# Substitutions in a nanobody against a bacterial pyrophosphokinase

The target is bacterial 2-amino-4-hydroxy-6-hydroxymethyldihydropteridine pyrophosphokinase.

Target sequence: MNAFDSQNRVICYLGLGSNLGNRSRYLTKAIKILGNNSNIWIQKKSSVIETKPYGYTNQPDFLNCVIEISTTLPAEELLHFCLQTENSLGRKRKEKWGARTIDIDILFYGKEVINSQSLTIPHADLPNREFVLRSLREISPEFVHPVLNKNMKTLWEQLISKMKKEKA

Starting nanobody, numbered sequentially rather than by an antibody scheme: EVQLVESGGGLVQPGRSLTLSCAASGFSINDRSVGWYRQAPGKQRELVAAIYKIETDYADSVKGRFTISRDNAKNSIYLQMNSLRPEDTALYYCAAIPSPAMGGRSYWGQGTQVTVSS

Backbone model:
């Protein structure tokens, strides 16, 4: 199964973040675990960005990146594997939600639009997330948002323009 | 334009039940940790129940009595509170807290008062 196996592969974008423990190490370990799954291939990684939390004063700063993968997993199975990866890296701290050793979100699953109880893809608030759009612009500026019909470069530029007007 | 609005609080007798509702507008709750905190007079705000994706957490003091749920289509979060005790008296806040992967602003409601008294 060669060229026909590639017909079953879906390009996905995953957001990764950490704001607890050795943040850089957790990002690296998560990517390694994801890439060790025989149904997941790491294609691109963005630069790691440090970001500040807003609206919740007791959270530490985040380290964030976005990766492009391809996968043969259906979206729900990809979600479960991402959750397993999080759990293997110690996300079971139940008394401090908001701060995580690692968090892995599915930002896009190909061009699919999914709205279920367990999964909403694309993430509805993605156009408002500067560091996420910046990372997507870095690794895949021409990727088109399947609902908004604008590529990542355009979405990022629009958000930056909007933020400048709101500060003025 | 961005709001979390709680409702369903009130005065009830011990052993009774209440359902709290929280409606979000101006943003989507789907990719956030969502849940309920409470704050009794003179105490720190504490986590009551939370949902992260398909996983739930409860404070030990409410396990078996409270059930959190969400309805992503209605952009709403619920807390079913059974077998209420005087110790459950507090101002209950709905919250939507971003994951580390997405970052962003945490949103909090204004709170709804629950008073359990005979």
């Amino acid at each position: 199964m060669n060229a026909f196996d590639s017909q079953n592969r879906v390009i996905c974008y995953l957001g990764l973040g950490s704001n607890l423990g050795n943040r850089s190490r957790y990002l690296t370990k998560a990517i390694k675990i994801l890439g060790n799954n025989s149904n997941i291939w790491i294609q691109k990684k963005s630069s790691v960005i440090e970001t500040k939390p807003y609206g919740y004063t007791n959270q530490p700063d985040f380290l964030n990146c976005v990766i492009e993968i391809s996968t043969t997993l259906p979206a729900e199975e990809l979600l479960h594997f991402c959750l397993q990866t999080e759990n293997s890296l110690g996300r079971k701290r139940k008394e401090k939600w908001g701060a995580r050793t690692i968090d892995i979100d599915i930002l896009f699953y190909g061009k699919e639009v999914i709205n279920s109880q367990s999964l909403t893809i694309p993430h509805a608030d993605l156009p408002n997330r500067e560091f996420v759009l910046r990372s997507l612009r870095e690794i895949s500026p021409e990727f088109v948002h399947p609902v908004l019909n604008k590529n990542m470069k355009t979405l990022w530029e629009q958000l930056i323009s909007k933020m400048k007007k709101e500060k003025a | 334009e961005v709001q979390l609005v709680e409702s369903g609080g009130g005065l009830v007798q011990p052993g009774r039940s209440l359902t709290l509702s929280c409606a979000a507008s101006g943003f989507s709750i789907n990719d956030r940790s969502v849940g309920w905190y409470r704050q009794a007079p003179g105490k720190q705000r504490e986590l009551v129940a939370a949902i992260y994706k398909i996983e739930t957490d409860y404070a030990d003091s409410v396990k078996g009595r409270f059930t959190i749920s969400r309805d992503n289509a209605k952009n709403s979060i619920y807390l079913q509170m059974n077998s209420l005790r005087p110790e459950d008296t507090a101002l209950y806040y709905c919250a939507a807290i971003p994951s580390p992967a997405m970052g962003g602003r945490s949103y909090w409601g204004q709170g709804t008062q629950v008073t359990v008294s005979s």

All structures and effects described here are computed predictions, and none has been checked by experiment.

(1) The first mutant carries R105P in the nanobody's CDR3 loop, where arginine rests against target Y54. The result is a predicted gain in affinity. Proline keeps that contact, while binder D31 gains a hydrogen bond to the backbone of target A124 and binder Y52 loses one to target E86. Proline may help by stiffening the loop. This mutant becomes the current lead.

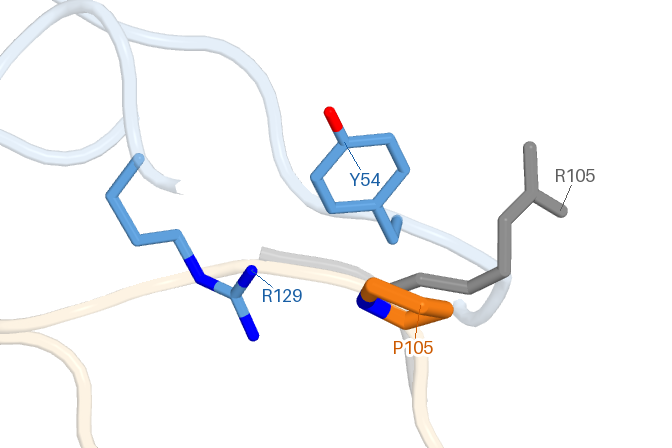
R105P is shown near target Y54 and R129, with the old side chain gray, the new one orange and target residues blue. These views use one predicted model apiece and draw its polar contacts as dashes; the text counts only contacts that most of the models share.

(2) P105Y replaces that proline, which touches target Y54, with tyrosine. Once it is in the sequence, affinity is expected to be lower. Tyrosine reaches both Y54 and G55 of the target, but the backbone of binder G103 loses its hydrogen bond to target R129. Since proline outperforms both arginine and tyrosine, loop shape probably matters more here than contact area. P105 stays.

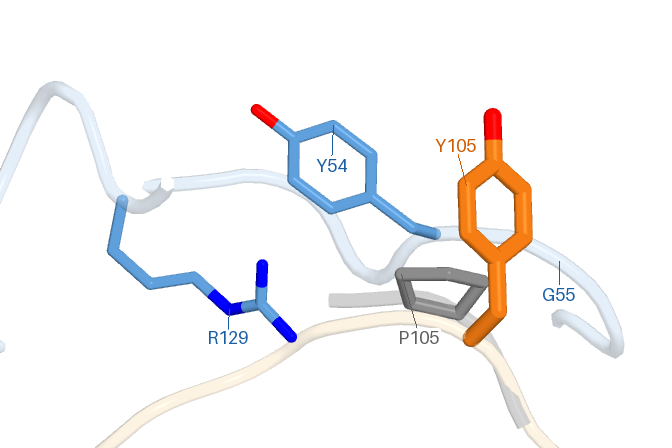
P105Y is shown beside target Y54, G55 and R129.

(3) S33R enlarges a CDR1 serine that only grazes target W97. As modeled, it leaves binding about the same. Arginine sits near the similarly charged target R100, and binder K53 loses its salt bridge to target E86. A new hydrogen bond from binder R70 to the backbone of target Q117 may compensate. The substitution is not kept.

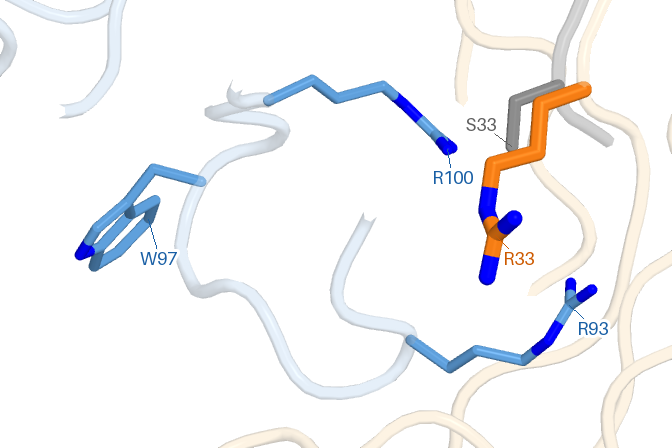
S33R is shown with target R93, W97 and R100.

(4) K53G removes a CDR2 side chain that lies against target L79 and L83, forms salt bridges with E86 and D105, and hydrogen-bonds to the I104 backbone. The expected effect on affinity is severely detrimental. The nanobody can no longer be placed reliably on the target, suggesting that lysine anchors it at this acidic patch. The current lead stands.

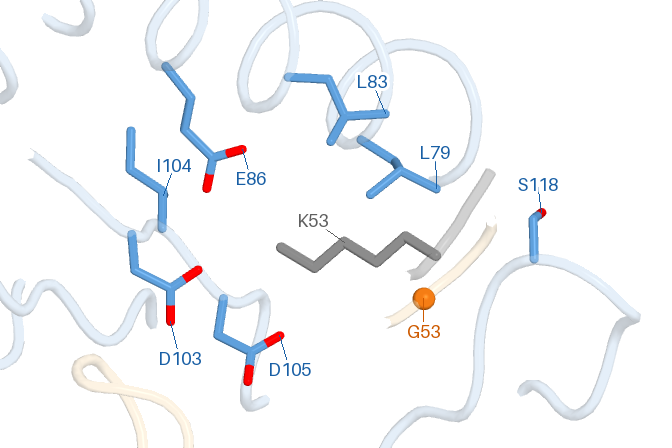
K53G is shown among target L79, L83, E86, I104 and D105.

(5) M102N alters a CDR3 methionine nestled among target L107, H123, D125, L126, R129 and V132. This mutant gives a predicted loss of affinity. Asparagine keeps the backbone hydrogen bond to target R129 and adds another through its side chain, but the packing disappears. A short polar group seems a poor match for this partly hydrophobic pocket, and methionine remains.

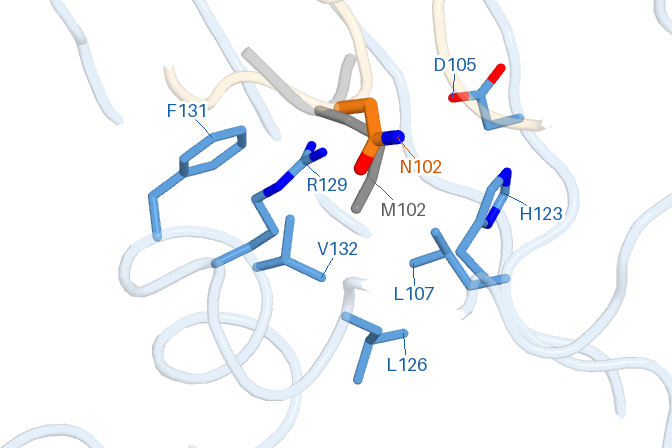
M102N is shown with target L107, H123, L126, R129 and V132.

(6) D31S changes a CDR1 aspartate that touches target H123 and hydrogen-bonds to the A124 backbone. With serine in place, affinity is predicted to be higher. Serine retains only the H123 contact, while binder R70 gains a hydrogen bond to the backbone of target Q117. The contacts do not clearly explain the gain, though removing a negative charge near target D125 could help. The current lead is now R105P/D31S.

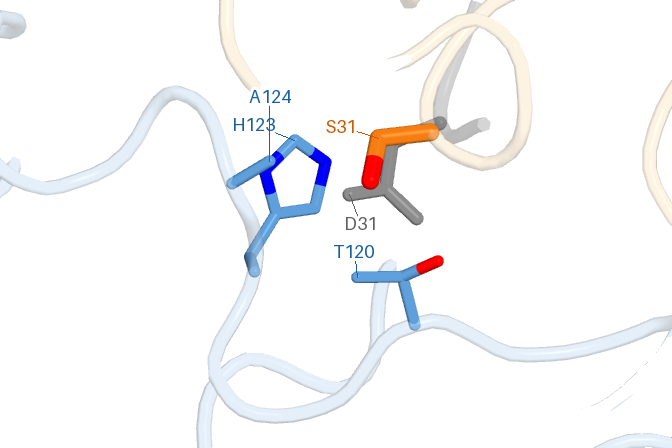
D31S is shown beside target T120, H123 and A124.

(7) M102I puts isoleucine where methionine now contacts target D105, L107, H123, D125, L126 and V132. Modeled binding appears essentially unaffected. Isoleucine leans on target H123, R129 and V132 and preserves the backbone hydrogen bond to R129. Set beside the asparagine result, this suggests that hydrophobic character matters more than exact shape. The current lead keeps methionine.

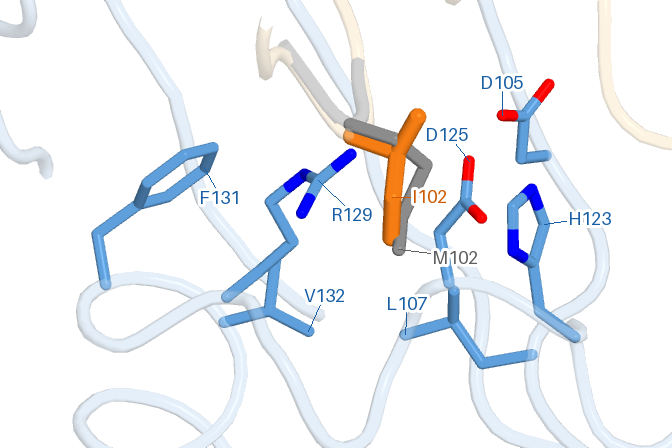
M102I is shown among target L107, H123, R129 and V132.

(8) P100A replaces a CDR3 proline that sits against target F62, R100 and D103, with its backbone hydrogen-bonded to N64. The predicted effect on affinity is beneficial. Alanine keeps these interactions, touches target G17 and adds a backbone hydrogen bond to target D103. Unlike proline, alanine has a backbone NH to donate, which plausibly explains the gain. The current lead becomes R105P/D31S/P100A.

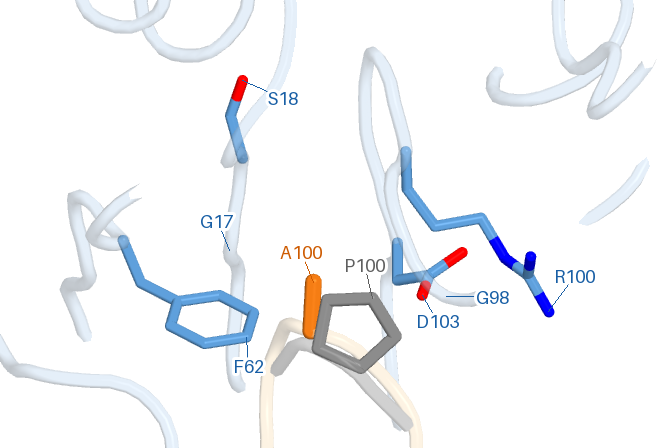
P100A is shown with target G17, F62, R100 and D103.

(9) K53D reverses the charge of the CDR2 lysine, which now touches target L79, pairs with E86 and hydrogen-bonds to the I104 backbone. A large loss of affinity is predicted. No dependable bound arrangement emerges, probably because aspartate is short and is repelled by the target's nearby acidic groups. Lysine is retained.

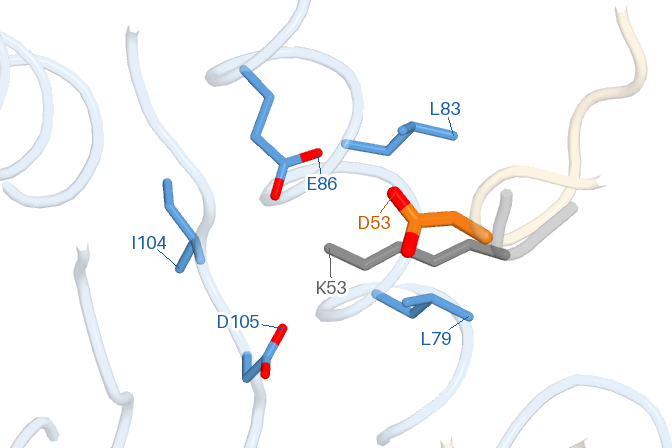
The K53D mutant is laid onto the earlier design's pose, near target L79, E86, I104 and D105.

(10) S31V exchanges the CDR1 serine resting on target H123 for valine. Once valine is present, affinity is expected to be much lower. It makes no stable target contact, binder N30 loses its hydrogen bonds to the backbones of target S116 and L119, and binder R32 trades target D125 for E86 and D103. A branched, nonpolar residue apparently unseats this loop in a way that serine and aspartate do not. S31 stays.

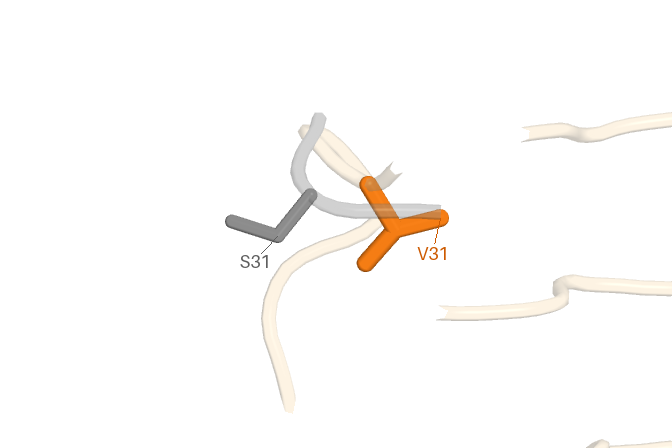
S31V is shown with the old binder laid onto the new pose and no target residue close enough to draw.

(11) Y52F removes the hydroxyl from a CDR2 tyrosine that contacts target L83, E86 and R91 and hydrogen-bonds to E86 and D103. In the model, this impairs binding. Phenylalanine touches only target R93, and binder N30 again loses its bonds to the target backbone. The hydroxyl likely holds the ring in position by engaging the acidic residues. Tyrosine is kept.

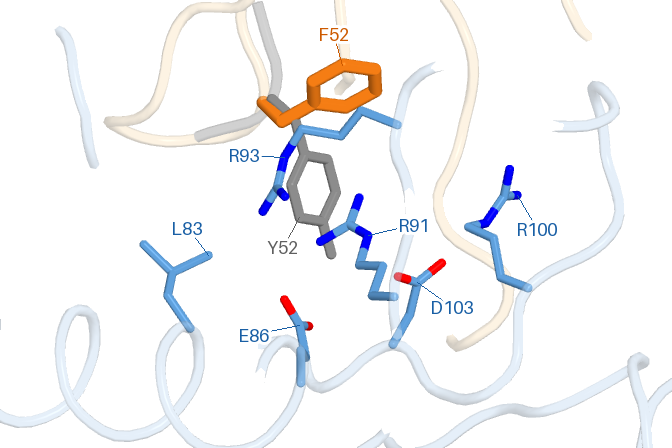
Y52F is shown among target L83, E86, R91, R93 and D103.

(12) K53N puts a neutral amide in place of the lysine that engages target L79, E86 and I104. The computed effect on affinity is strongly detrimental. As with glycine and aspartate, the nanobody's placement becomes uncertain. Polarity alone thus seems insufficient, and the site probably needs lysine's reach, its positive charge or both. The current lead is unchanged.

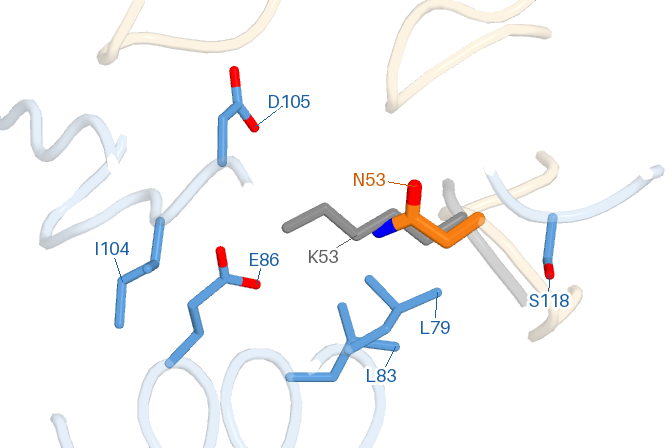
K53N is shown with target L79, L83, E86, I104 and D105.

(13) G103I adds a side chain to a CDR3 glycine whose backbone hydrogen-bonds to target R129. Predicted affinity is roughly on a par with the current lead. Isoleucine keeps that bond and reaches target T51, F62 and F131, while binder E55 loses a salt bridge to target R91. These changes may cancel out, and glycine stays.

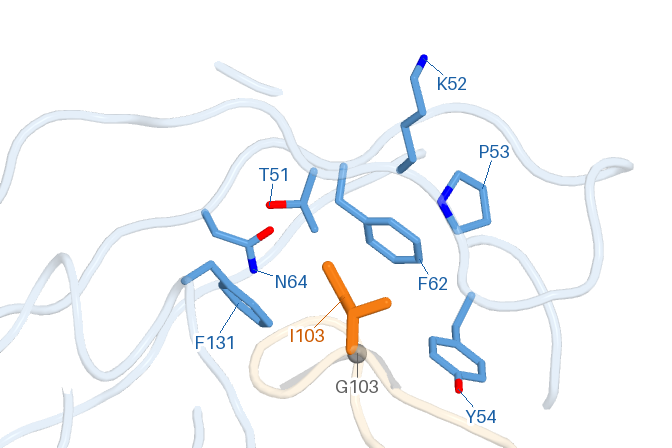
G103I is shown near target T51, Y54, F62 and F131.

(14) G103M places methionine at the same glycine, the backbone partner of target R129. With this substitution, affinity is expected to fall sharply. The nanobody shifts, and M103 contacts target D105, L107, H123, L126 and R129, much of the pocket that binder M102 otherwise occupies. Because isoleucine is tolerated, bulk alone is an unlikely cause; the longer methionine may compete for its neighbor's site. It is not carried forward.

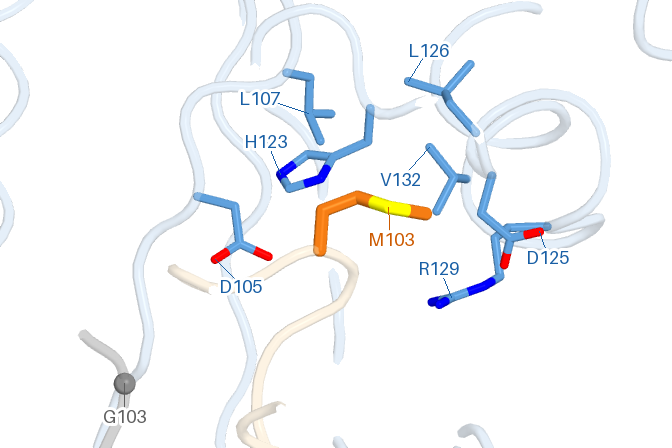
G103M is shown near target D105, L107, H123, L126 and R129, with the old binder laid onto the new pose.

(15) I54T changes a CDR2 isoleucine lying against H80 and L83 on a target helix. Modeled binding weakens. Threonine only brushes target L79, L83 and S118, so it is probably too small and polar to cover this surface. Isoleucine remains.

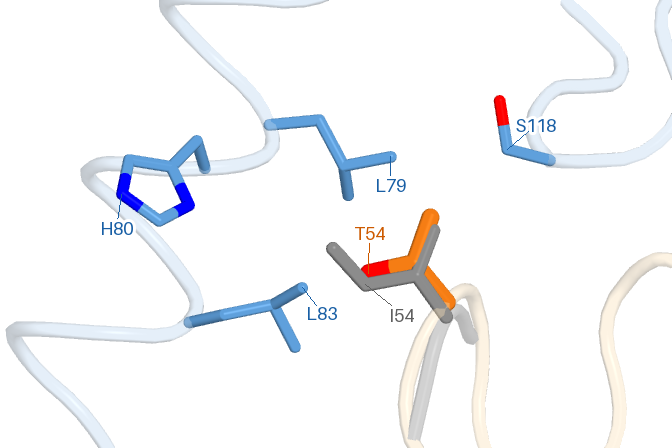
I54T is shown beside target L79, H80, L83 and S118.

The best design overall is D31S/P100A/R105P, which has a confidently modeled interface and is predicted to bind far better than the starting nanobody.

Final sequence: EVQLVESGGGLVQPGRSLTLSCAASGFSINSRSVGWYRQAPGKQRELVAAIYKIETDYADSVKGRFTISRDNAKNSIYLQMNSLRPEDTALYYCAAIPSAAMGGPSYWGQGTQVTVSS

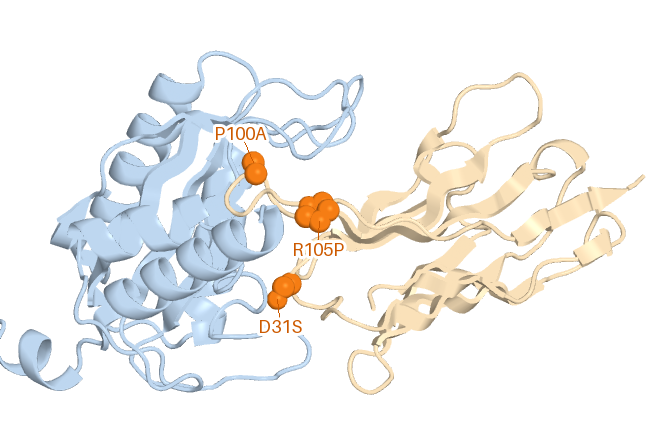
The final complex is shown with the target pale blue, the binder pale orange and the side chains that differ from the start as orange spheres.

For this target, the predictions favor a CDR2 that matches both acidic and hydrophobic surfaces: a long, positive K53 pairing with target E86, a hydroxyl-bearing Y52 bonding to target E86 and D103, and a nonpolar I54 against the helix. In CDR1, they favor a small, neutral, polar residue at 31, beside target H123. In CDR3, they favor alanine with its free backbone NH at 100, a hydrophobic methionine or isoleucine at 102, glycine or isoleucine at 103, and proline at 105.

The predictions weigh most heavily against short, neutral or acidic replacements for binder K53, valine at 31 and methionine at 103. They also disfavor removing the hydroxyl at 52, placing small polar residues at 54 or 102, and putting tyrosine at 105.